# Minibinder design against a competence protein from Oceanobacillus

Target sequence: MEKILLNYTITQNDNALLPGRSTHYDTIVLTSEGKHYVKKPPFDIIKESASKTFLTYEGSTHLIREKLGFKYKVPLPINTALGIYAIPTMSPSHPDCIWLFYHRIESIEDISEESVLNKSNVHFVDGTSLSLTTSCYSLDKQMKRTQQCIDKFDAGQALSY

Starting binder: ETNSVLVPMFDPDDPARNARIIAEVRALLEENPDLYISIYDGDEDAEDFKTYLVDPGDLLSLQ

Co-folded model of the target and the binder:
């Protein structure tokens, strides 16, 4: 049996959180060194990791909605000092939501002509990849939205000096 | 890899596409027999996007 963690804190080397469809674990963490299996839903891992840097889902989404107008699939700051921002592929409460980490994404390839199921292939900086049903068009929008979030949160960090 | 996949709902007016969907699902199940399958209809960017977990046998038998 794979070792199953009860808790997990997002690190700089994490590529993605996948929902686990298992009685034994709720999340698969894709890292540069392999996989971790966690008995905790992906959104809970996201919220708890962000809280360690004094960020909340409610506070972050409120600011992002107010300043940028994003209401759905809102990118989330996890650790702004390390540049960790998480991108959801759908509603965070959705059981099939996948979380991608912005700083780990090297390129997004459109594979919709090669597969009827998967529309995109995300290439991570460590040479690994992940095929998704999310379209390349949708992911490109999320990348642009995430950069806008970074600009707002980094500007806020600079002002607090 | 993931242990689940999202599969578009069959279109009764497009049997060729449905057959391609089934073929890809079969290939994925040969590589991972424990794969969970959810079907969807609509746009993943929609606020009301929903998926439904299905038994692979039920899905594959519709064609």
């Amino acid at each position: 049996m794979e070792k199953i963690l009860l808790n997990y804190t997002i690190t700089q080397n994490d590529n993605a959180l996948l929902p686990g469809r298992s009685t034994h674990y709720d999340t698969i963490v894709l890292t540069s060194e392999g996989k971790h299996y966690v008995k905790k839903p992906p959104f809970d891992i996201i919220k708890e990791s962000a809280s360690k840097t004094f960020l909340t889902y409610e506070g972050s989404t409120h600011l992002i909605r107010e300043k940028l107008g994003f209401k759905y699939k809102v990118p989330l700051p996890i650790n702004t000092a390390l540049g960790i921002y998480a991108i959801p592929t759908m509603s965070p409460s959705h059981p099939d939501c996948i979380w991608l980490f912005y700083h780990r994404i090297e390129s997004i390839e459109d594979i919709s002509e090669e597969s009827v199921l998967n529309k995109s292939n995300v290439h991570f900086v460590d040479g690994t990849s992940l095929s998704l049903t999310t379209s390349c068009y949708s992911l490109d929008k999320q990348m642009k939205r995430t950069q806008q979030c970074i600009d707002k949160f980094d500007a806020g960090q600079a002002l607090s000096y | 890899e993931t242990n689940s996949v999202l599969v578009p709902m069959f279109d009764p007016d497009d049997p060729a596409r449905n057959a391609r969907i089934i073929a890809e699902v079969r290939a994925l199940l040969e590589e991972n027999p424990d794969l969970y399958i959810s079907i969807y209809d609509g746009d993943e960017d929609a606020e009301d996007f929903k998926t439904y977990l299905v038994d692979p046998g039920d899905l594959l038998s519709l064609q």

All structures and outcomes here are computed predictions, with no binding measurements behind them.

## The N-terminal loop and its partners

How does the binder fare with Asn3Thr in its N-terminal loop and Lys50Glu in a later loop?

Result: It comes out behind the starting baseline in the prediction. Asn3 hydrogen-bonds to target Tyr25 and the backbone of Arg21, whereas threonine only grazes that area. Position 50 merely brushes target His94 either way, so the lost bonds are the likelier cause, though neither change is isolated.

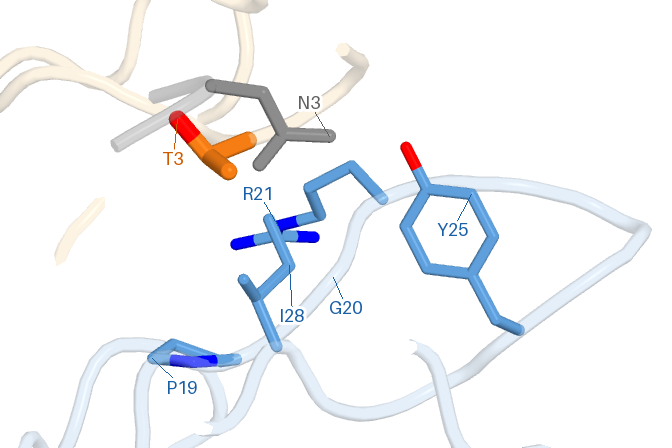
Asn3Thr near target Gly20, Arg21 and Tyr25, with the old side chain gray, the new one orange and target residues blue. Here and below, any dashes link polar atoms that lie close in one sampled model; the discussion ignores those that don't recur across predictions.

What happens with Glu1Trp at the binder's tip and Glu24Leu in its first helix?

Result: The variant falls far behind, with no reliable bound structure predicted. In the baseline, Glu1's backbone bonds to target Lys35, while Glu24 packs along target Ser115 to Leu117 and hydrogen-bonds to Ser115 and the Val116 backbone. Leucine's side chain cannot form such bonds, but the bulky tryptophan may also contribute.

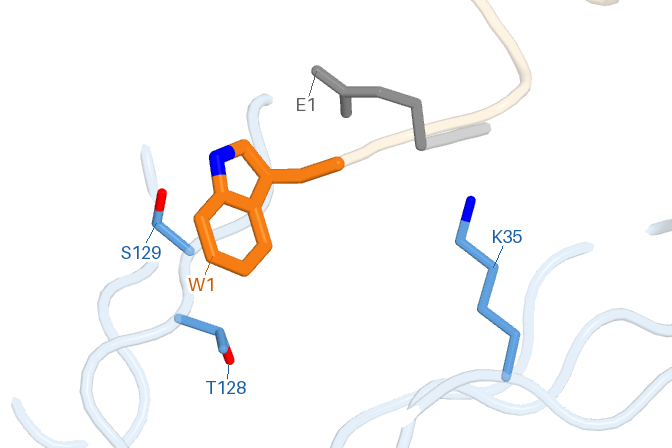
Glu1Trp beside target Lys35, Thr128 and Ser129.

What about two loop changes, Glu1Thr and Glu44Pro?

Result: This pair comes out ahead in the prediction and becomes the baseline. Thr1 only skims target Lys35 and Ile28. Pro44 gives up glutamate's contacts with target Thr134 and Ser135 to rest on Thr133, as binder Tyr40 now does. Binder Asp45 trades its Lys73 salt bridge and Ser138 bond for a bond to target Ser135. Proline may steady this loop, though the credit cannot be divided.

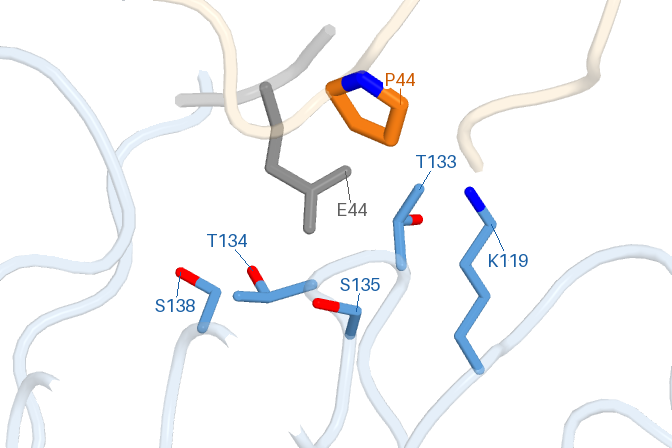
Glu44Pro near target Thr133, Thr134 and Ser135.

## The first helix and the contacts around it

Does Val25Ala, in the binder's first helix, matter?

Result: The prediction is about level, so the baseline stays. Valine packs against target Leu117, which alanine hardly reaches, while binder Glu24 gains a bond to that residue's backbone. The valine contact seems dispensable.

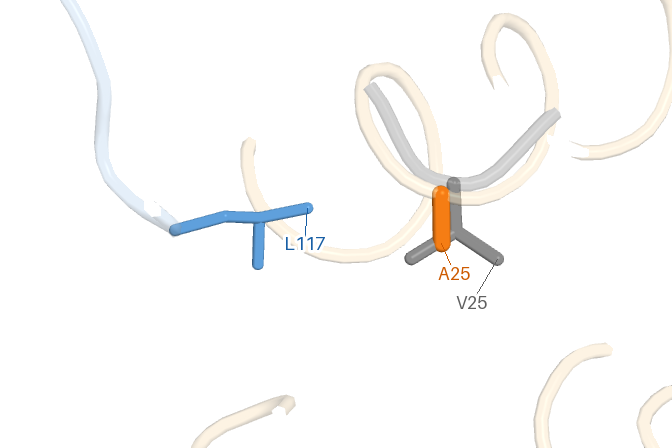
Val25Ala beside target Leu117.

Next door, what does Glu24Met do alone?

Result: It comes out far behind, and no dependable complex is predicted. Methionine offers a long side chain for packing but lacks the carboxylate that accepts hydrogen bonds from target Ser115 and the Val116 backbone. This single change suggests that those bonds anchor the helix.

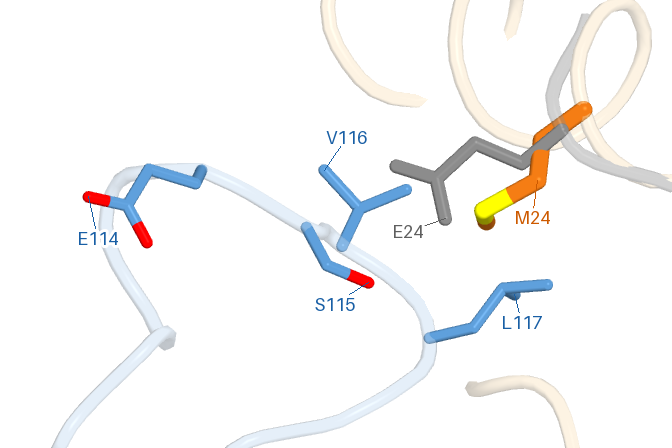
Glu24Met laid onto the baseline pose, near target Glu114 to Leu117.

How does Glu24Tyr fare alongside the loop reversion Pro44Glu?

Result: The prediction puts it far behind, again without a credible pose. Tyrosine can hydrogen-bond, but its large neutral ring probably cannot reproduce glutamate's fit at target Ser115 and Val116. The reversion also removes the proline resting on target Thr133, although the starting binder docked with Glu44.

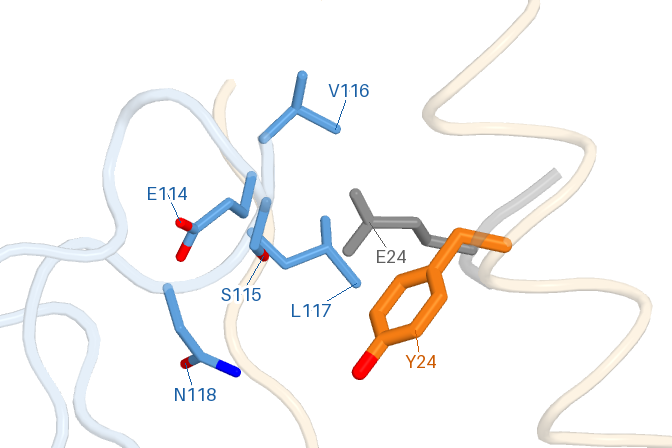
Glu24Tyr laid onto the baseline pose, near target Glu114 to Asn118.

What follows from Arg17Glu in the helix and Glu47Leu in a loop?

Result: Far behind is the predicted outcome, with docking uncertain. In the baseline, Arg17 only brushes target Val116, and Glu47 packs on target Tyr72. One change reverses a charge and the other removes one, but these contacts do not explain so large a loss.

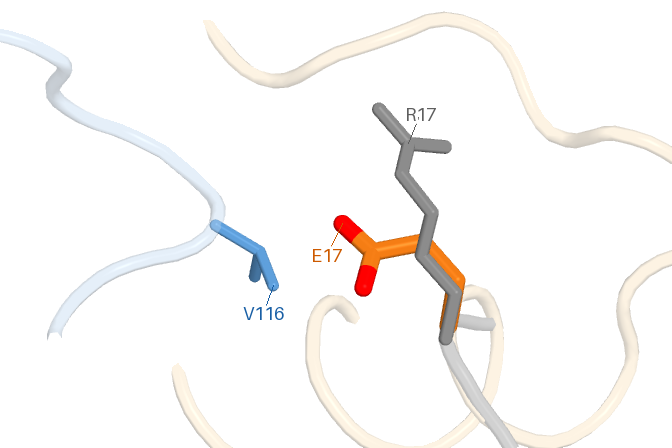
Arg17Glu laid onto the baseline pose, beside target Val116.

Suppose the helix takes Ile21Ser and the loop Glu47Lys?

Result: This variant also lands far behind, lacking a trustworthy predicted pose. Small, polar serine is a poor substitute for isoleucine's hydrophobic packing on target Val116. Lysine brings a positive charge to the site on target Tyr72, near Lys73. Either could be responsible.

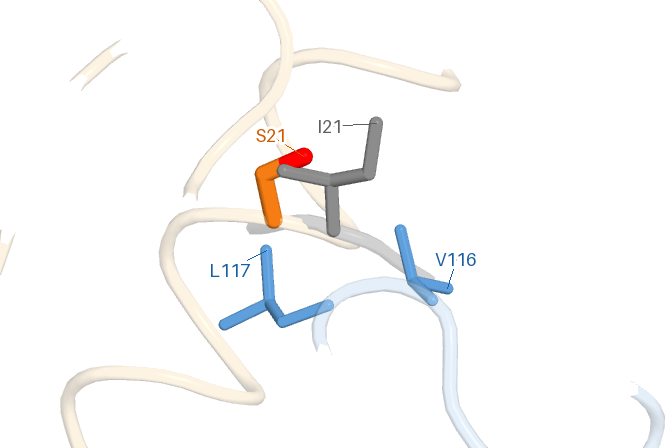
Ile21Ser near target Val116 and Leu117.

What if Leu6Asn in the first strand accompanies Arg20Tyr in the helix?

Result: The pair trails far behind in the prediction, and its placement is unresolved. In the baseline, Leu6 packs on target Asp96 and Arg20 on target Val116. Asparagine sacrifices nonpolar surface, and tyrosine replaces a flexible chain with a rigid ring; their effects cannot be separated.

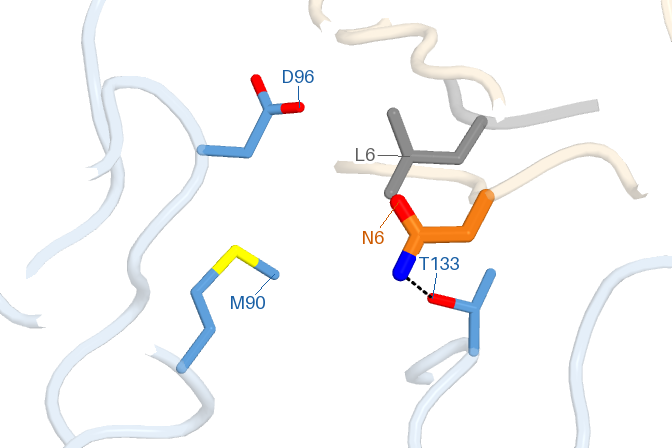
Leu6Asn near target Met90, Asp96 and Thr133.

## The loop and strands facing the target

What does shortening a loop side chain by Glu47Asp do?

Result: It comes out roughly even in the prediction, and Glu47 stays. Aspartate keeps the charge and the packing on target Tyr72, while binder Asp45 adds a backbone bond to target Lys73. Either acidic length appears acceptable.

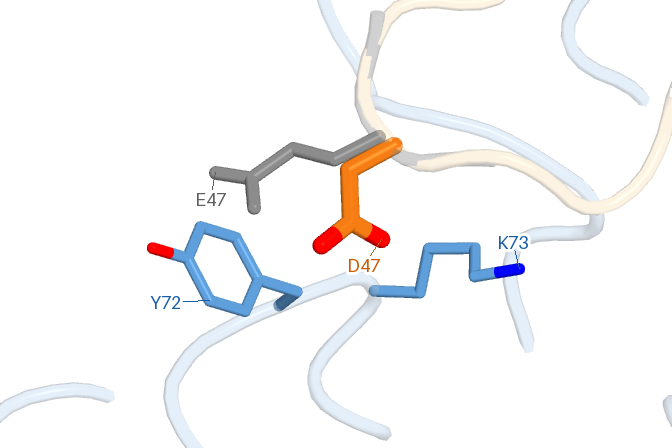
Glu47Asp beside target Tyr72 and Lys73.

In the same loop, how does Phe49Pro fare?

Result: The prediction places it ahead, making it the baseline. Proline retains phenylalanine's packing on target Met90 and His94 and adds a backbone hydrogen bond to His94, perhaps by holding the loop in a suitable shape. The pose also shifts: binder Thr1 pairs with the backbone of target Ser129 and Ser131, while binder Asn3 loses its bonds to target Gly20 and Tyr25.

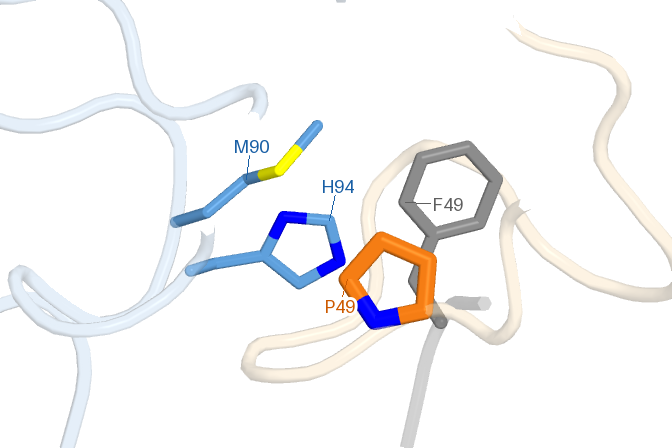
Phe49Pro beside target Met90 and His94.

What is the effect of Tyr36Ile in the second strand?

Result: It comes out behind, so tyrosine remains. In this pose, Tyr36 packs across target Pro19, Gly20, Arg21 and Asp96, and hydrogen-bonds to Asp96 and the Pro95 backbone. Isoleucine keeps only the packing on Gly20 and Arg21, suggesting that it lacks the reach and polarity this site uses.

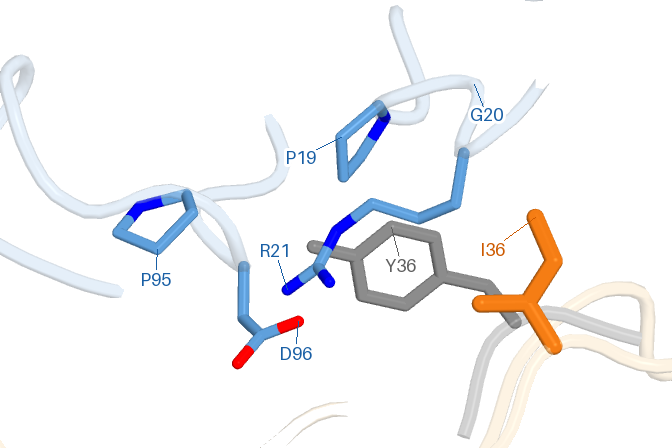
Tyr36Ile near target Pro19 to Arg21, Pro95 and Asp96.

## Across the binding face

How do Thr2Pro in the N-terminal loop and Leu53Ser in the third strand do together?

Result: They move ahead in the prediction, and both join the baseline. Position 2 exchanges a hydrogen bond to target Asn118 for hydrophobic packing on Leu18 and Leu130. Binder Asn3 regains its bonds to target Gly20 and Tyr25, while Thr1 loses its backbone pairing. Leu53 scarcely met target Arg21 and serine makes no lasting contact, so proline is the more plausible, though unproven, contributor.

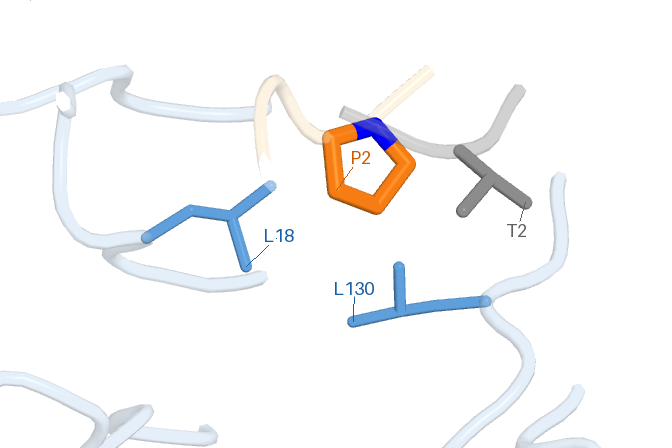
Thr2Pro near target Leu18 and Leu130, with the old binder laid onto the new pose.

What comes of combining Ile21Met in the helix with Tyr36Phe in the second strand?

Result: The prediction is essentially a tie, leaving the baseline in place. Methionine still packs on target Val116. Phenylalanine still lies against target Arg21, though without tyrosine's hydrogen bond to it. Unless the changes offset each other, the ring matters more here than the hydroxyl.

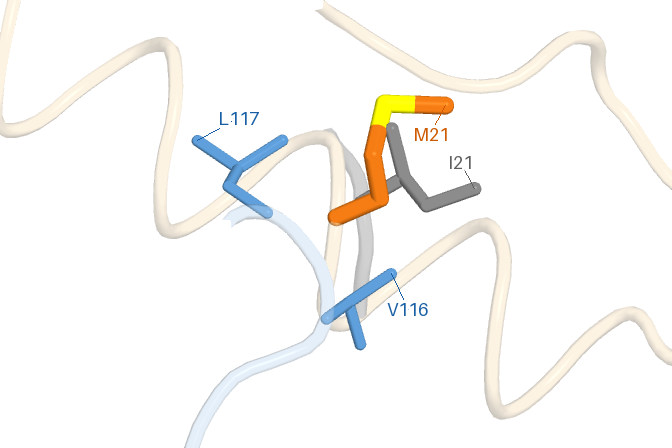
Ile21Met near target Val116 and Leu117.

And Val7Ile in the first strand with Glu47Val in the loop?

Result: This variant comes out behind. Ile7 still packs on target Leu117. Val47 preserves the packing on target Tyr72, Lys73 and Ser91, along with the backbone bond to Ser91. These contacts leave the decline unexplained, though losing negative charge beside Lys73 is one possibility.

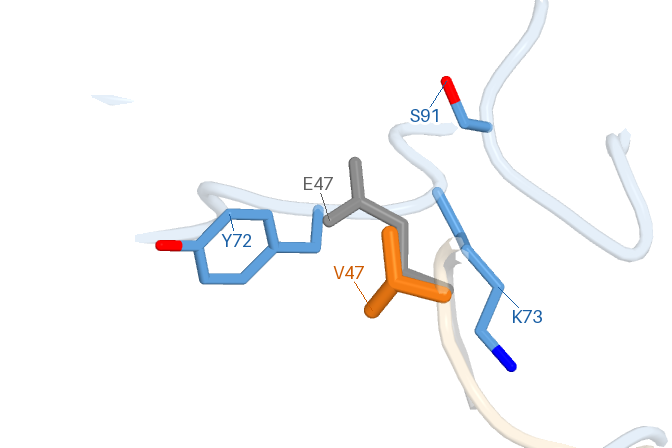
Glu47Val near target Tyr72, Lys73 and Ser91.

How does the binder respond to Arg17Ala in the helix and Tyr36Leu in the second strand?

Result: It drops far behind in the prediction. Alanine loses arginine's packing on target Val116, and leucine touches target Arg21 without tyrosine's ring or hydrogen bond. Binder Asn3 also loses its bonds to target Gly20 and Tyr25. New contacts elsewhere apparently do not compensate, and neither change can be singled out.

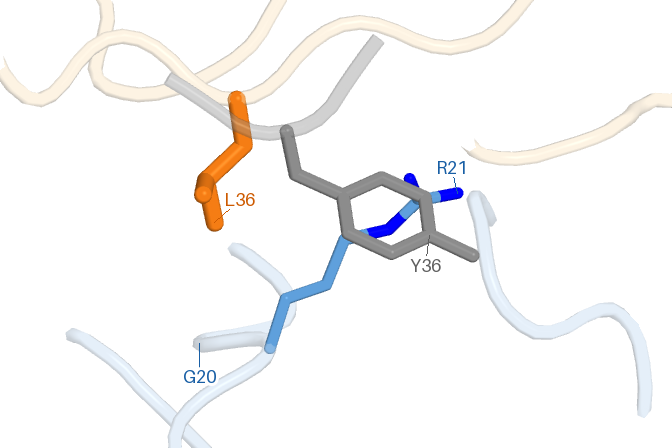
Tyr36Leu beside target Gly20 and Arg21.

## What the target wants

The best design carries Glu1Thr, Thr2Pro, Glu44Pro, Phe49Pro and Leu53Ser. It comes out far ahead of the start, with a confidently predicted interface.

Final binder: TPNSVLVPMFDPDDPARNARIIAEVRALLEENPDLYISIYDGDPDAEDPKTYSVDPGDLLSLQ

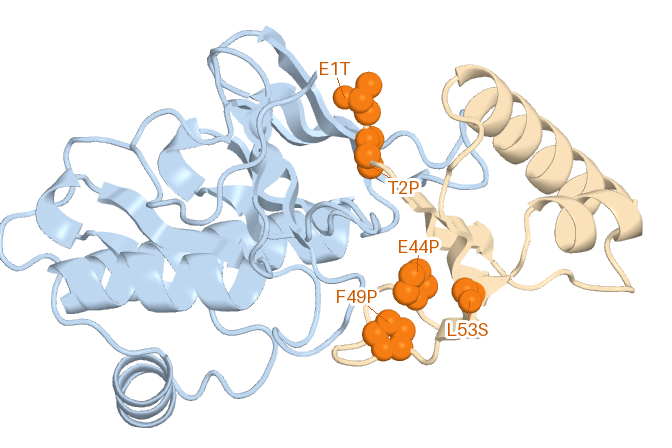
The final complex, with the target pale blue, the binder pale orange and the changed side chains as orange spheres.

The predictions most clearly favor binder Glu24, hydrogen-bonded to target Ser115 to Leu117. Around it, they favor covering target Val116 with Arg17, Arg20 and a sizable hydrophobic residue at 21, though these were changed only in pairs.

Elsewhere, they favor an aromatic ring at binder position 36 against target Arg21, an acid at 47 near target Tyr72 and Lys73, Asn3 bonded to target Gly20 and Tyr25, and Leu6 on target Asp96 and Thr133. Loop prolines suit the modelled interface at 2 on target Leu18 and Leu130, at 44 on Thr133, and at 49 on Met90 and His94, with only the last tested alone.

The predictions argue against nonpolar or aromatic replacements at 24 and aliphatic ones at 36. Less certainly, they disfavor a small polar residue at 21 and losing the charge at 17 or 47.